The starting design was a 119-residue nanobody, modelled against lipoate--protein ligase from Nitrososphaerota, where it lay across several strands and reached onto a neighbouring helix.

Target sequence: MDPDRDGTVVTAHTAKLEKMVRIRLDYSRQSRTIRSIRITGDFFMHPEDAIEGLETGLRGAELERDALRQRISSALAGTRCFGFDAESLAGAILDAGGGAP

Starting design: QLQLVESGGGLVQAGGSLRLSCTASGRAVYMGWFRQGPGKEREFVALIRLSAGEAYYADSVKGRFTISRDNAKNTLYLQMNSLKSEDTAVYYCAAYVIRPGGIRYYIYWGKGTRVTVSS

This is the structural model for those sequences.
């Protein structure tokens, strides 16, 4: 398997936040921006499709704490979310990407 | 297909109490109550994780409403105390079930039970 074929790094990470969260992250090695992300776990979100909006809203985000937190906060506005918040999820995504730059 | 049957709605005086029940035909991860008042959007009331019993409430009902479950009976309860006229609504039971593939929730709704709080 050649993970560097098109400059995309594919990682998976499990984090214990308020609830367990699993992150699959595809990001550009060169720009360190998210190409796609999948977030699963035993957290709760309402409406039930809010998680897809969060995943979509993170496409193109820099793997940088403040950029991630702002994107996540915007996506969580108007939702009910138990199990993580913008700060804790941003940290988990950074960890999936090999740590904070 | 999960079925949810609510009961216990009715007419009650302000300051009174009422207990709603919801019986589920199958397993869920979370169950909860939502309500829709006259001319309003459906809003969150309370949620419980069935396995652990963790409960969550909207601010407007904290301290007055209590969500609970009886896993042996597949039944969800909402004890409503100190009722106010603004609690008048159709109350809907909701169940969150893991979708095929085990990744996301699918939500099932009951038909609702009407609660009217008179002054």
């Amino acid at each position: 398997m050649d993970p560097d074929r098109d400059g995309t790094v594919v990682t998976a990470h499990t984090a214990k936040l308020e609830k367990m969260v699993r992150i699959r992250l595809d990001y550009s090695r060169q720009s360190r921006t998210i190409r796609s992300i999948r977030i699963t776990g035993d957290f709760f979100m309402h409406p039930e499709d809010a998680i897809e909006g969060l995943e979509t809203g993170l496409r193109g985000a820099e793997l940088e704490r403040d950029a991630l937190r702002q994107r996540i906060s915007s996506a969580l506005a108007g939702t009910r979310c138990f199990g993580f918040d913008a700060e804790s999820l941003a940290g988990a995504i950074l960890d999936a990407g090999g740590g904070a730059p | 297909q999960l079925q949810l049957v609510e009961s216990g709605g009715g007419l009650v005086q302000a300051g009174g109490s009422l207990r709603l029940s919801c019986t589920a035909s199958g397993r869920a991860v979370y169950m909860g109550w939502f309500r829709q008042g006259p001319g309003k959007e459906r809003e969150f009331v309370a949620l419980i994780r069935l396995s652990a019993g963790e409960a969550y409430y909207a601010d407007s009902v904290k301290g007055r409403f209590t969500i609970s479950r009886d896993n042996a009976k597949n039944t969800l309860y909402l004890q409503m105390n100190s009722l106010k006229s603004e609690d008048t609504a159709v109350y809907y039971c909701a169940a969150y079930v893991i979708r095929p593939g085990g990744i996301r929730y699918y939500i099932y709704w009951g038909k609702g039970t009407r609660v009217t709080v008179s002054s």

Both the structures and the effect of each change on binding were computed rather than measured. Numbering is sequential along each chain and follows no antibody scheme.

The target's Phe44, His46 and Phe82 formed an aromatic patch, covered by the binder's Tyr30, Phe34, Leu47, Tyr56, Tyr96, Trp109 and its own Phe44. From the binder's long third loop, Arg99 and Arg104 made salt bridges to the acidic target helix. Elsewhere, target Lys19 paired with binder Glu54 but also lay near the like charge of binder Arg49. This design was the current lead at the outset, and each mutant was built on the lead of the moment.

## Mutant 1

One would expect the Ile98Arg mutant to bind more weakly than the current lead. Ile98 had no consistent contact, and arginine only grazed target Gly41 and Asp42. Placing a positive charge near an aspartate was not enough to form a salt bridge, and isoleucine stayed.

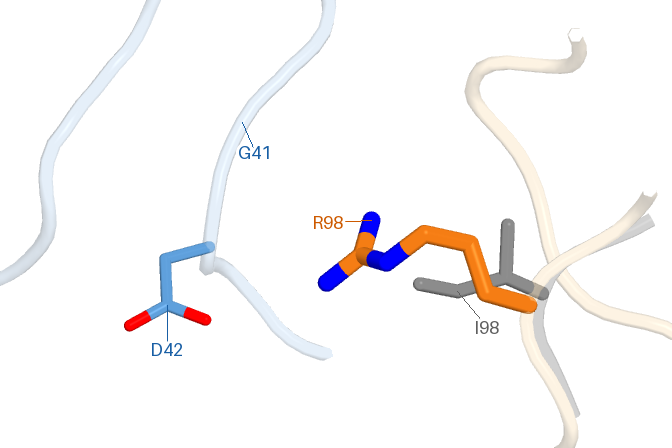
Ile98Arg beside target Gly41 and Asp42, with the old side chain gray, the new one orange and the target's residues blue. Here and below, any dashes link polar atoms that lie close in one sampled model; the text counts only contacts that most of the models share.

## Mutant 2

Given Tyr96Gly, the model expected diminished binding. The tyrosine had rested against target Phe44 and hydrogen-bonded to target His46. The mutant could not be placed reliably, but glycine has no side chain for either job, which probably explained the loss. The lead was unchanged.

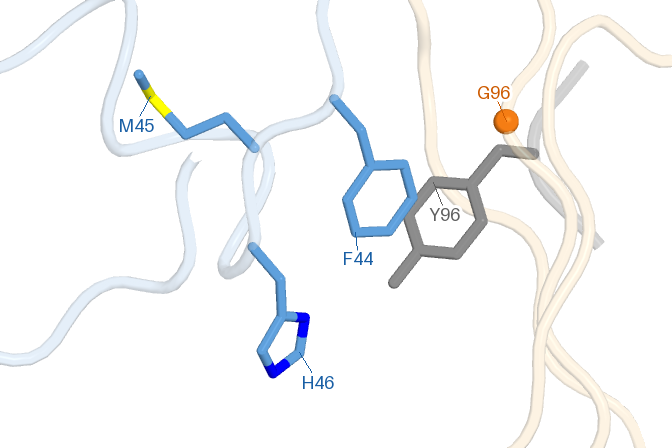
Tyr96Gly with target Phe44, Met45 and His46.

## Mutant 3

If Leu47Met + Arg49Asn + Tyr105Ile were made, binding would probably be severely compromised. Leu47 had contacted target Phe44 and Phe82, Arg49 had sat near target Lys19, and Tyr105 had brushed target Phe43 and Glu48. No dependable complex emerged, and the set was dropped without revealing which substitution did the harm.

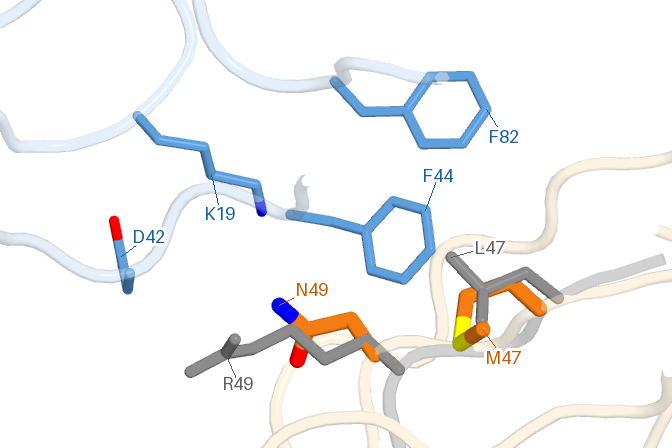
Leu47Met + Arg49Asn near target Lys19, Asp42, Phe44 and Phe82.

## Mutant 4

By prediction, the Tyr56Phe mutant should bind less tightly than the current lead. Phenylalanine kept the ring that had leaned on target Phe82 and lacked only the hydroxyl. That contact did not explain the loss, and the mutant's position was uncertain. Tyrosine was retained.

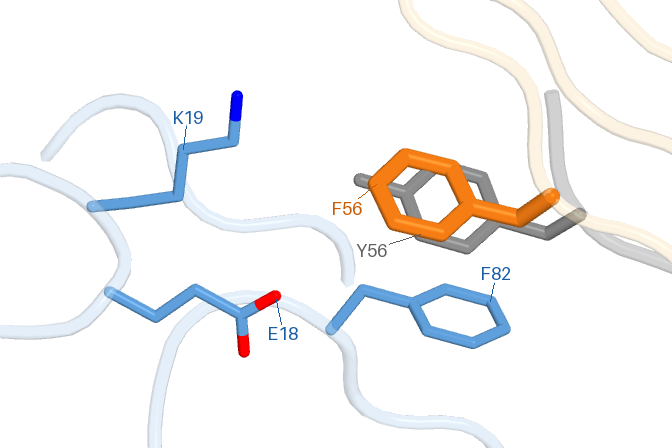
Tyr56Phe with target Glu18, Lys19 and Phe82.

## Mutant 5

For Tyr96Trp + Tyr105Ile + Ile107Thr, the computed result was weaker binding. A larger ring replaced the tyrosine facing target Phe44 and His46, a lightly engaged ring left position 105, and a smaller, polar residue replaced the isoleucine against target Glu48. The new contacts were unresolved and the effects inseparable, and none was kept.

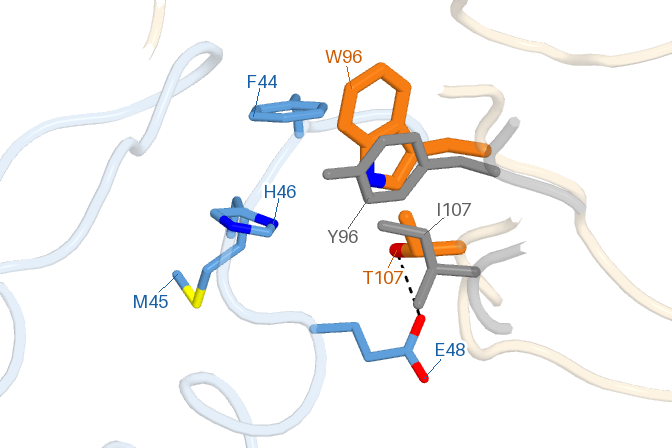
Tyr96Trp + Ile107Thr beside target Phe44, Met45, His46 and Glu48.

## Mutant 6

Tyr56Met + Ile103Ser was worth a look because it was predicted to impair binding. Tyr56 had lain against target Phe82, and Ile103 against target Thr40. Flexible methionine and small serine may have covered these surfaces less well, though there was no trustworthy structure to confirm it. The lead stood.

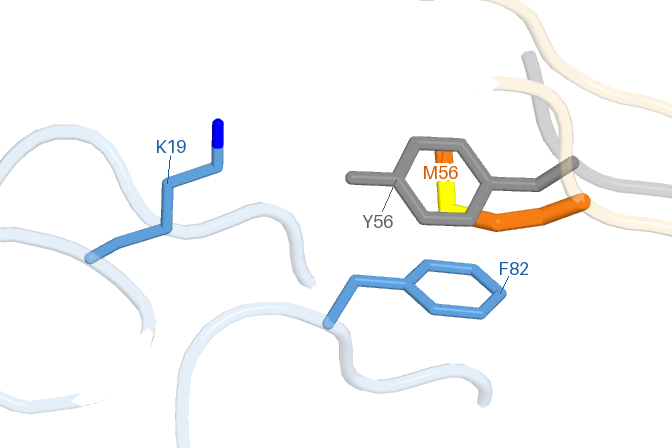
Tyr56Met with target Lys19 and Phe82.

## Mutant 7

One would expect Leu47Trp to bind far more weakly than the current lead. Leucine had nestled against target Phe44 and Phe82, whereas the mutant found no convincing fit. Tryptophan is hydrophobic too, but its double ring was probably too bulky for this spot, and leucine remained.

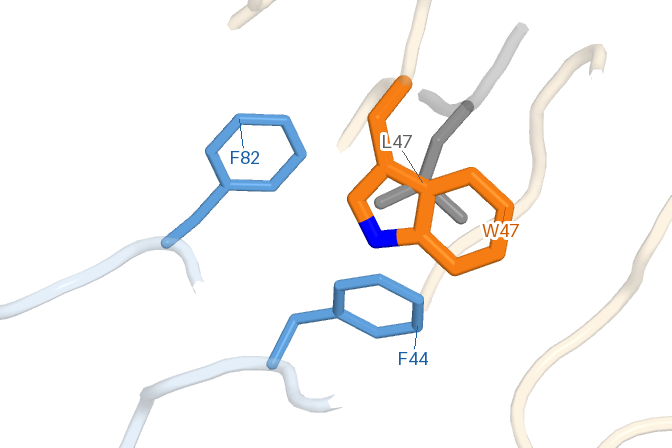
Leu47Trp beside target Phe44 and Phe82.

## Mutant 8

Given Tyr105Phe + Ile107Leu, the model expected essentially unaltered binding. Phe105 skimmed target Phe43 and Glu48 as tyrosine had, and Leu107 took over the packing against Glu48. Neither the hydroxyl nor the exact branching seemed important, and the lead stayed as it was.

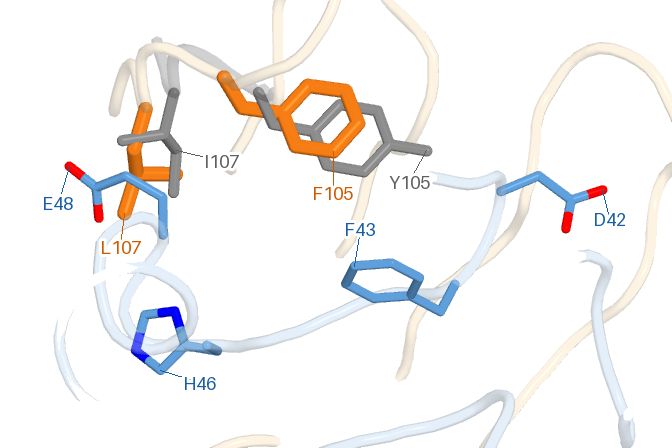
Tyr105Phe + Ile107Leu with target Asp42, Phe43, His46 and Glu48.

## Mutant 9

If Ile107Phe were made, predicted binding would be compromised. Isoleucine had rested on target Glu48, and where the ring would lie was unclear. Since leucine had been tolerated, the site seemed to suit a medium aliphatic side chain better than a rigid aromatic one. Isoleucine stayed.

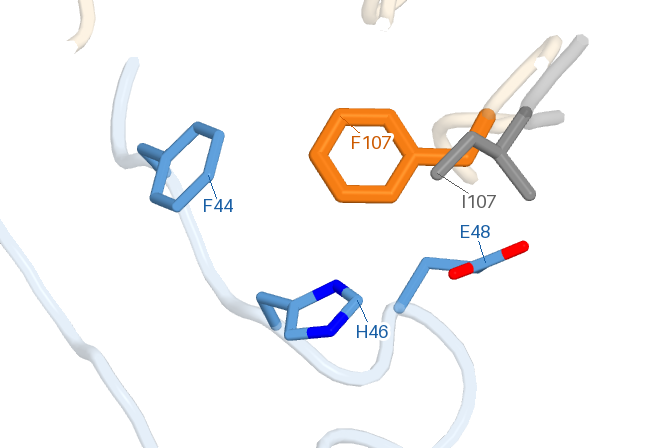
Ile107Phe near target Phe44, His46 and Glu48.

## Mutant 10

The Tyr56Val + Arg104Lys mutant should, as modelled, bind far less tightly than the current lead. Valine removed the ring facing target Phe82. Arg104, though near target Arg38, had bridged to target Glu52 and Glu55, packed against Ile51 and hydrogen-bonded to the Ile39 backbone. Lysine keeps the charge but lacks arginine's broad, flat hydrogen-bonding group. Either change could have mattered in this poorly defined complex, and both were discarded.

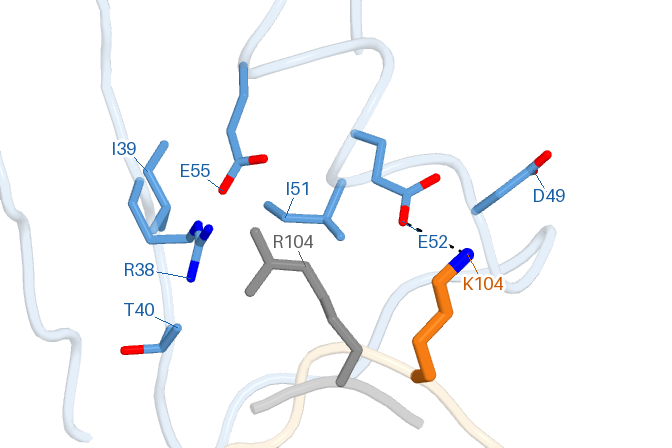
Arg104Lys among target Arg38, Ile39, Ile51, Glu52 and Glu55.

## Mutant 11

For Tyr96Asp, the computation gave much weaker binding. The ring that had met target Phe44 and His46 gave way to a short, charged side chain, and no reliable arrangement was found. Stripping water from a carboxylate is costly, which may be why aspartate fared worse than glycine. It was not adopted.

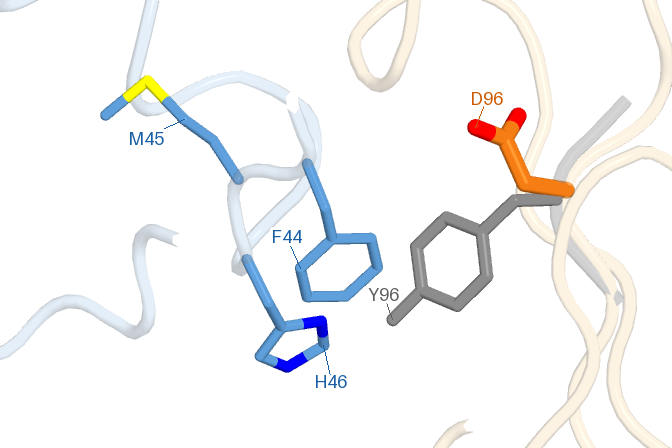
Tyr96Asp, laid onto the earlier design's pose, with target Phe44, Met45 and His46.

## Mutant 12

Leu47Phe + Tyr56Glu + Arg99Tyr merited a look because it sharply impaired predicted binding. It added bulk where leucine had met target Phe44 and Phe82, put a charge where tyrosine had met Phe82, and removed a salt-bridge partner of target Glu52. Any of these could have hurt, but the new geometry was undetermined. The lead held.

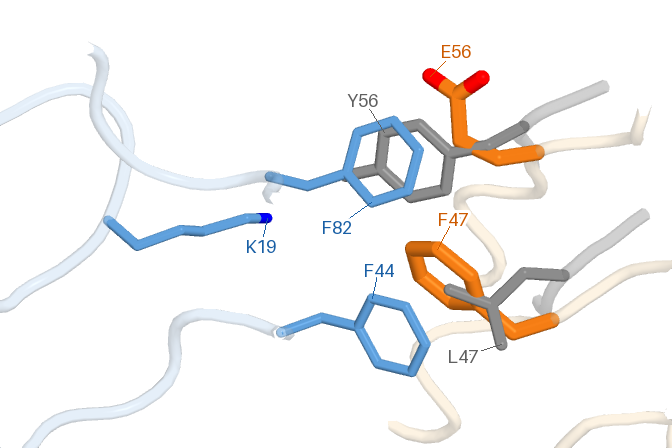
Leu47Phe + Tyr56Glu beside target Lys19, Phe44 and Phe82.

## Mutant 13

One would expect Leu47Phe + Arg104Ser to bind much more weakly than the current lead. Phenylalanine may have crowded target Phe44 and Phe82, while short, neutral serine could not reproduce arginine's salt bridges to the target helix. The mutant had no clear placement, so both explanations remained inferences, and it was set aside.

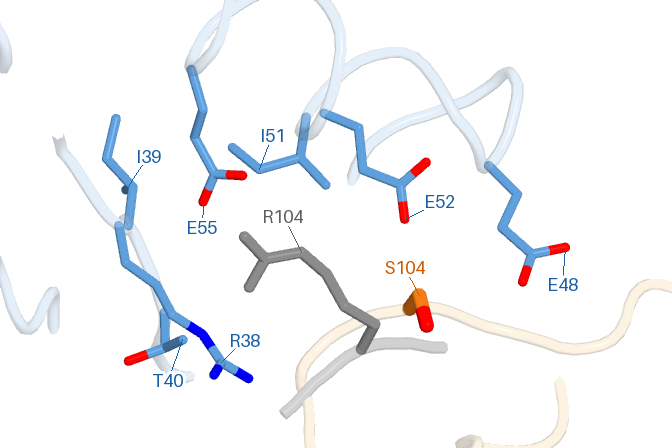
Arg104Ser among target Arg38, Ile39, Ile51, Glu52 and Glu55.

## Mutant 14

Given Tyr30Trp + Tyr96Gln + Tyr105Asn, the model expected improved binding, and this mutant became the current lead. Tyr30 had touched only target Phe44, whereas tryptophan also reached Phe43 and Phe82 and hydrogen-bonded to Asp42. Gln96 kept the packing against target Phe44 and traded the His46 hydrogen bond for one to the Phe43 backbone. Asn105 replaced a glancing contact with a hydrogen bond to the target's Gly41 backbone.

Amide side chains suit exposed backbone because they both donate and accept hydrogen bonds, although the gain belonged to the set as a whole. Binder Phe34, Arg49 and Ile98 also gained packing, while Ile103 left target Thr40 and Arg104 lost its bond to target Ile39.

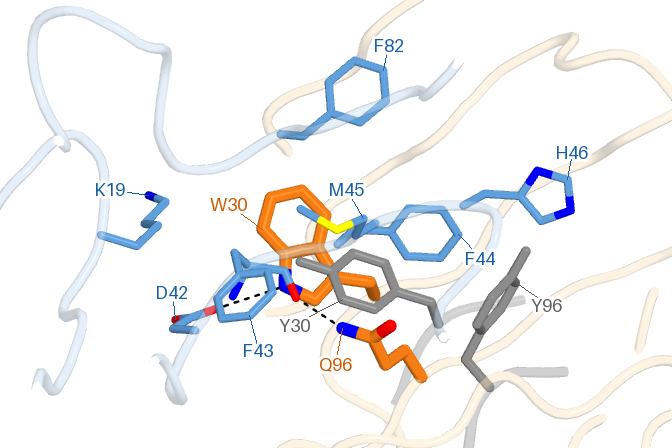
Tyr30Trp + Tyr96Gln with target Asp42, Phe43, Phe44, His46 and Phe82.

## Mutant 15

If Leu47Val + Tyr56Phe + Ile98Val were made, modelled binding would be about the same. Val47 still met target Phe44 and Phe82, Phe56 still met Phe82, and Val98 kept Gly41 while losing Asp42. Binder Gln96 shifted its backbone partner from target Phe43 to Met45. Tyr56Phe had been harmful alone in the starting design, so its cost seemed to depend on context. None was carried forward.

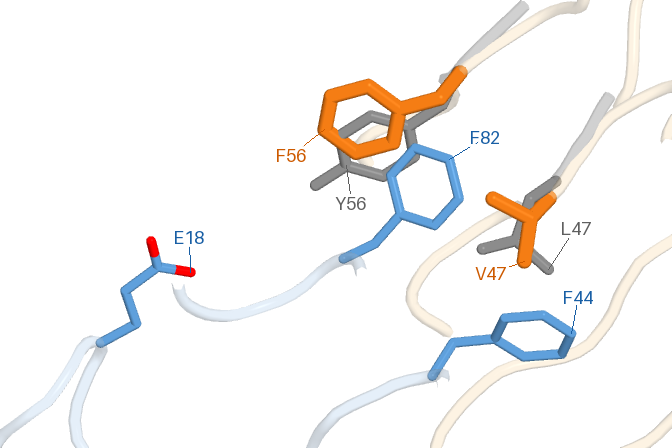
Leu47Val + Tyr56Phe near target Glu18, Phe44 and Phe82.

## Mutant 16

The Arg49Asn + Tyr106Lys mutant should, by prediction, bind more tightly than the current lead, which it replaced. Arg49 had formed a salt bridge with target Asp42 but pressed against the positive Lys19. Neutral asparagine only grazed that lysine, so relief of repulsion may have outweighed the lost bridge. Lys106, like the tyrosine before it, hardly reached target Glu48, though its charge could have helped. Binder Trp30 now packed against target Lys19 and bonded to the Asp42 backbone, while Arg104 lost its bridge to target Glu52.

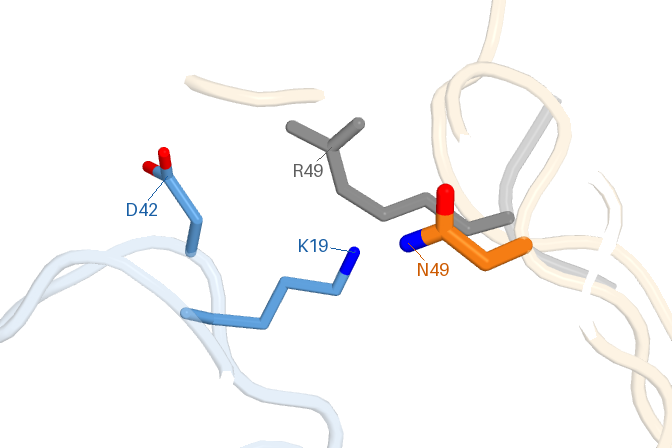
Arg49Asn beside target Lys19 and Asp42.

## Mutant 17

For Trp30Tyr, the computed result was weaker binding. Tyrosine preserved the packing against target Lys19, Phe44 and Phe82 and added Phe43, but bonded to the backbone of Gly83 instead of Asp42. This reversal isolated position 30, suggesting that tryptophan's broader ring or its particular hydrogen bond mattered in this background. Tryptophan was kept.

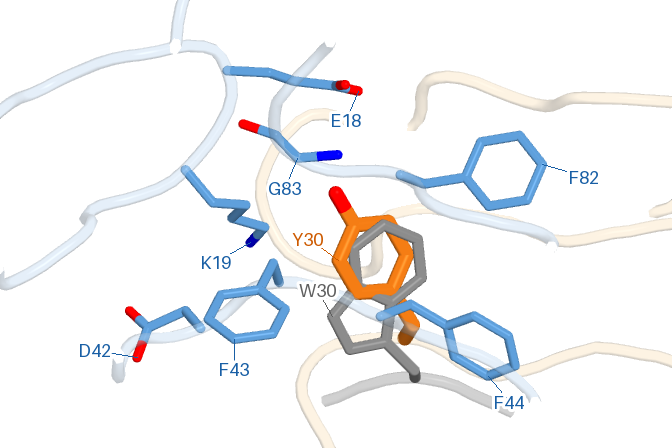
Trp30Tyr with target Lys19, Asp42, Phe43, Phe44, Phe82 and Gly83.

## Mutant 18

Arg104Asp + Asn105Tyr deserved a look because it reduced predicted binding. Arginine had engaged target Ile39, Ile51 and Glu55, whereas aspartate made no lasting contact, plausibly being too short and repelled by the acidic helix. Tyr105 kept the backbone bond to target Gly41 and packed against Thr40 and Phe43, but both it and binder Gln96 lacked the former bonds to the Phe43 backbone. Neither substitution could be blamed alone, and neither was kept.

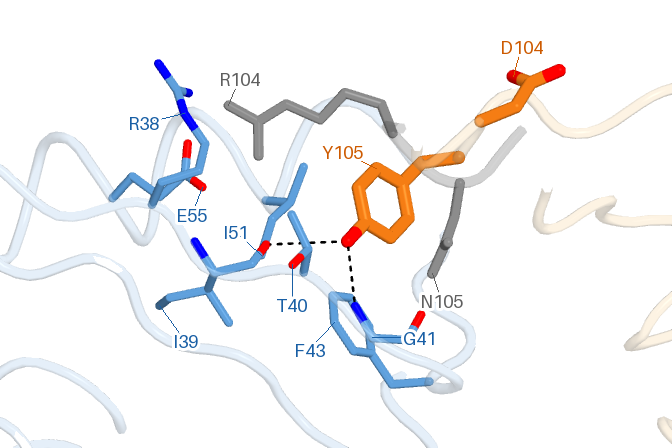
Arg104Asp + Asn105Tyr among target Ile39, Thr40, Gly41, Phe43, Ile51 and Glu55.

## Mutant 19

One would expect Ala52Asp to bind more tightly than the current lead, and it was carried forward. Alanine had scarcely reached target Lys19, whereas aspartate formed a salt bridge with it. That pairing was the likeliest reason for the gain, although binder Arg104 also recovered its bridge to target Glu52.

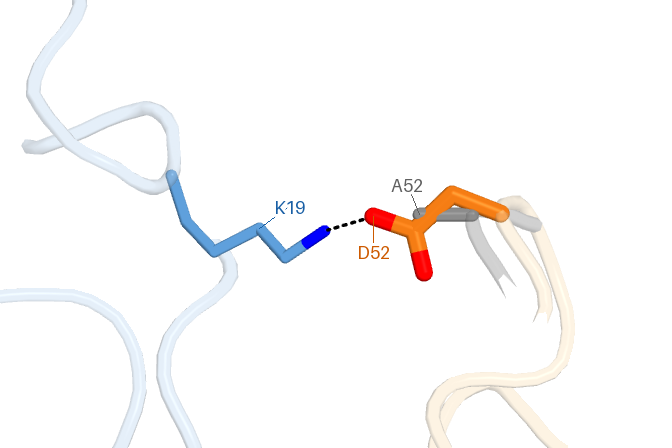
Ala52Asp beside target Lys19.

## The resulting design

The best design overall carried Tyr30Trp + Arg49Asn + Ala52Asp + Tyr96Gln + Tyr105Asn + Tyr106Lys. It was predicted to bind far better than the starting design, through a confidently modelled interface.

Final sequence: QLQLVESGGGLVQAGGSLRLSCTASGRAVWMGWFRQGPGKEREFVALINLSDGEAYYADSVKGRFTISRDNAKNTLYLQMNSLKSEDTAVYYCAAQVIRPGGIRNKIYWGKGTRVTVSS

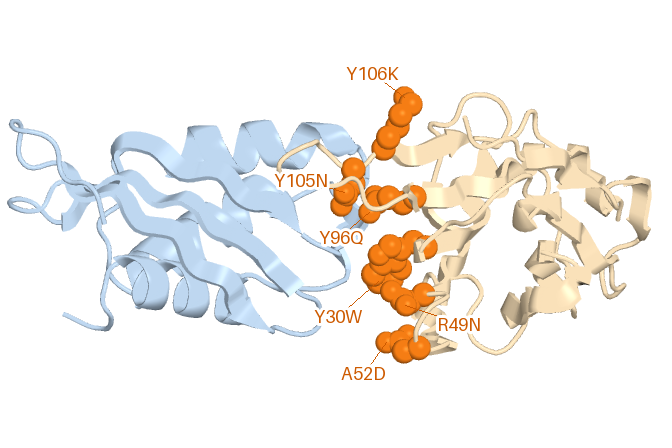
The whole final complex, with the target pale blue, the binder pale orange and the side chains that differ from the start as orange spheres.

## What this target wants

The predictions favored close, uncrowded cover of the target's Phe44, His46 and Phe82. Binder position 30 preferred tryptophan to tyrosine, alongside the binder's unchanged Phe34, Phe44, Tyr56 and Trp109. Modest aliphatic side chains suited binder positions 47, 98 and 107.

Along the target backbone from Gly41 to Phe43, the favored designs offered neutral hydrogen-bonding groups, including Gln96 and Asn105, although their individual benefits were never isolated. On the flanks, the predictions favored complementary charges: binder Arg104 facing target Glu52 and Glu55, and binder Asp52, probably helped by a neutral residue at 49, facing target Lys19.

On the binder, the predictions argued against large rings at 47 and 107, glycine or aspartate at 96, and arginine at 98. Replacing Arg104 or removing the ring at 56 also looked best avoided, though those changes were seen only in combination with others.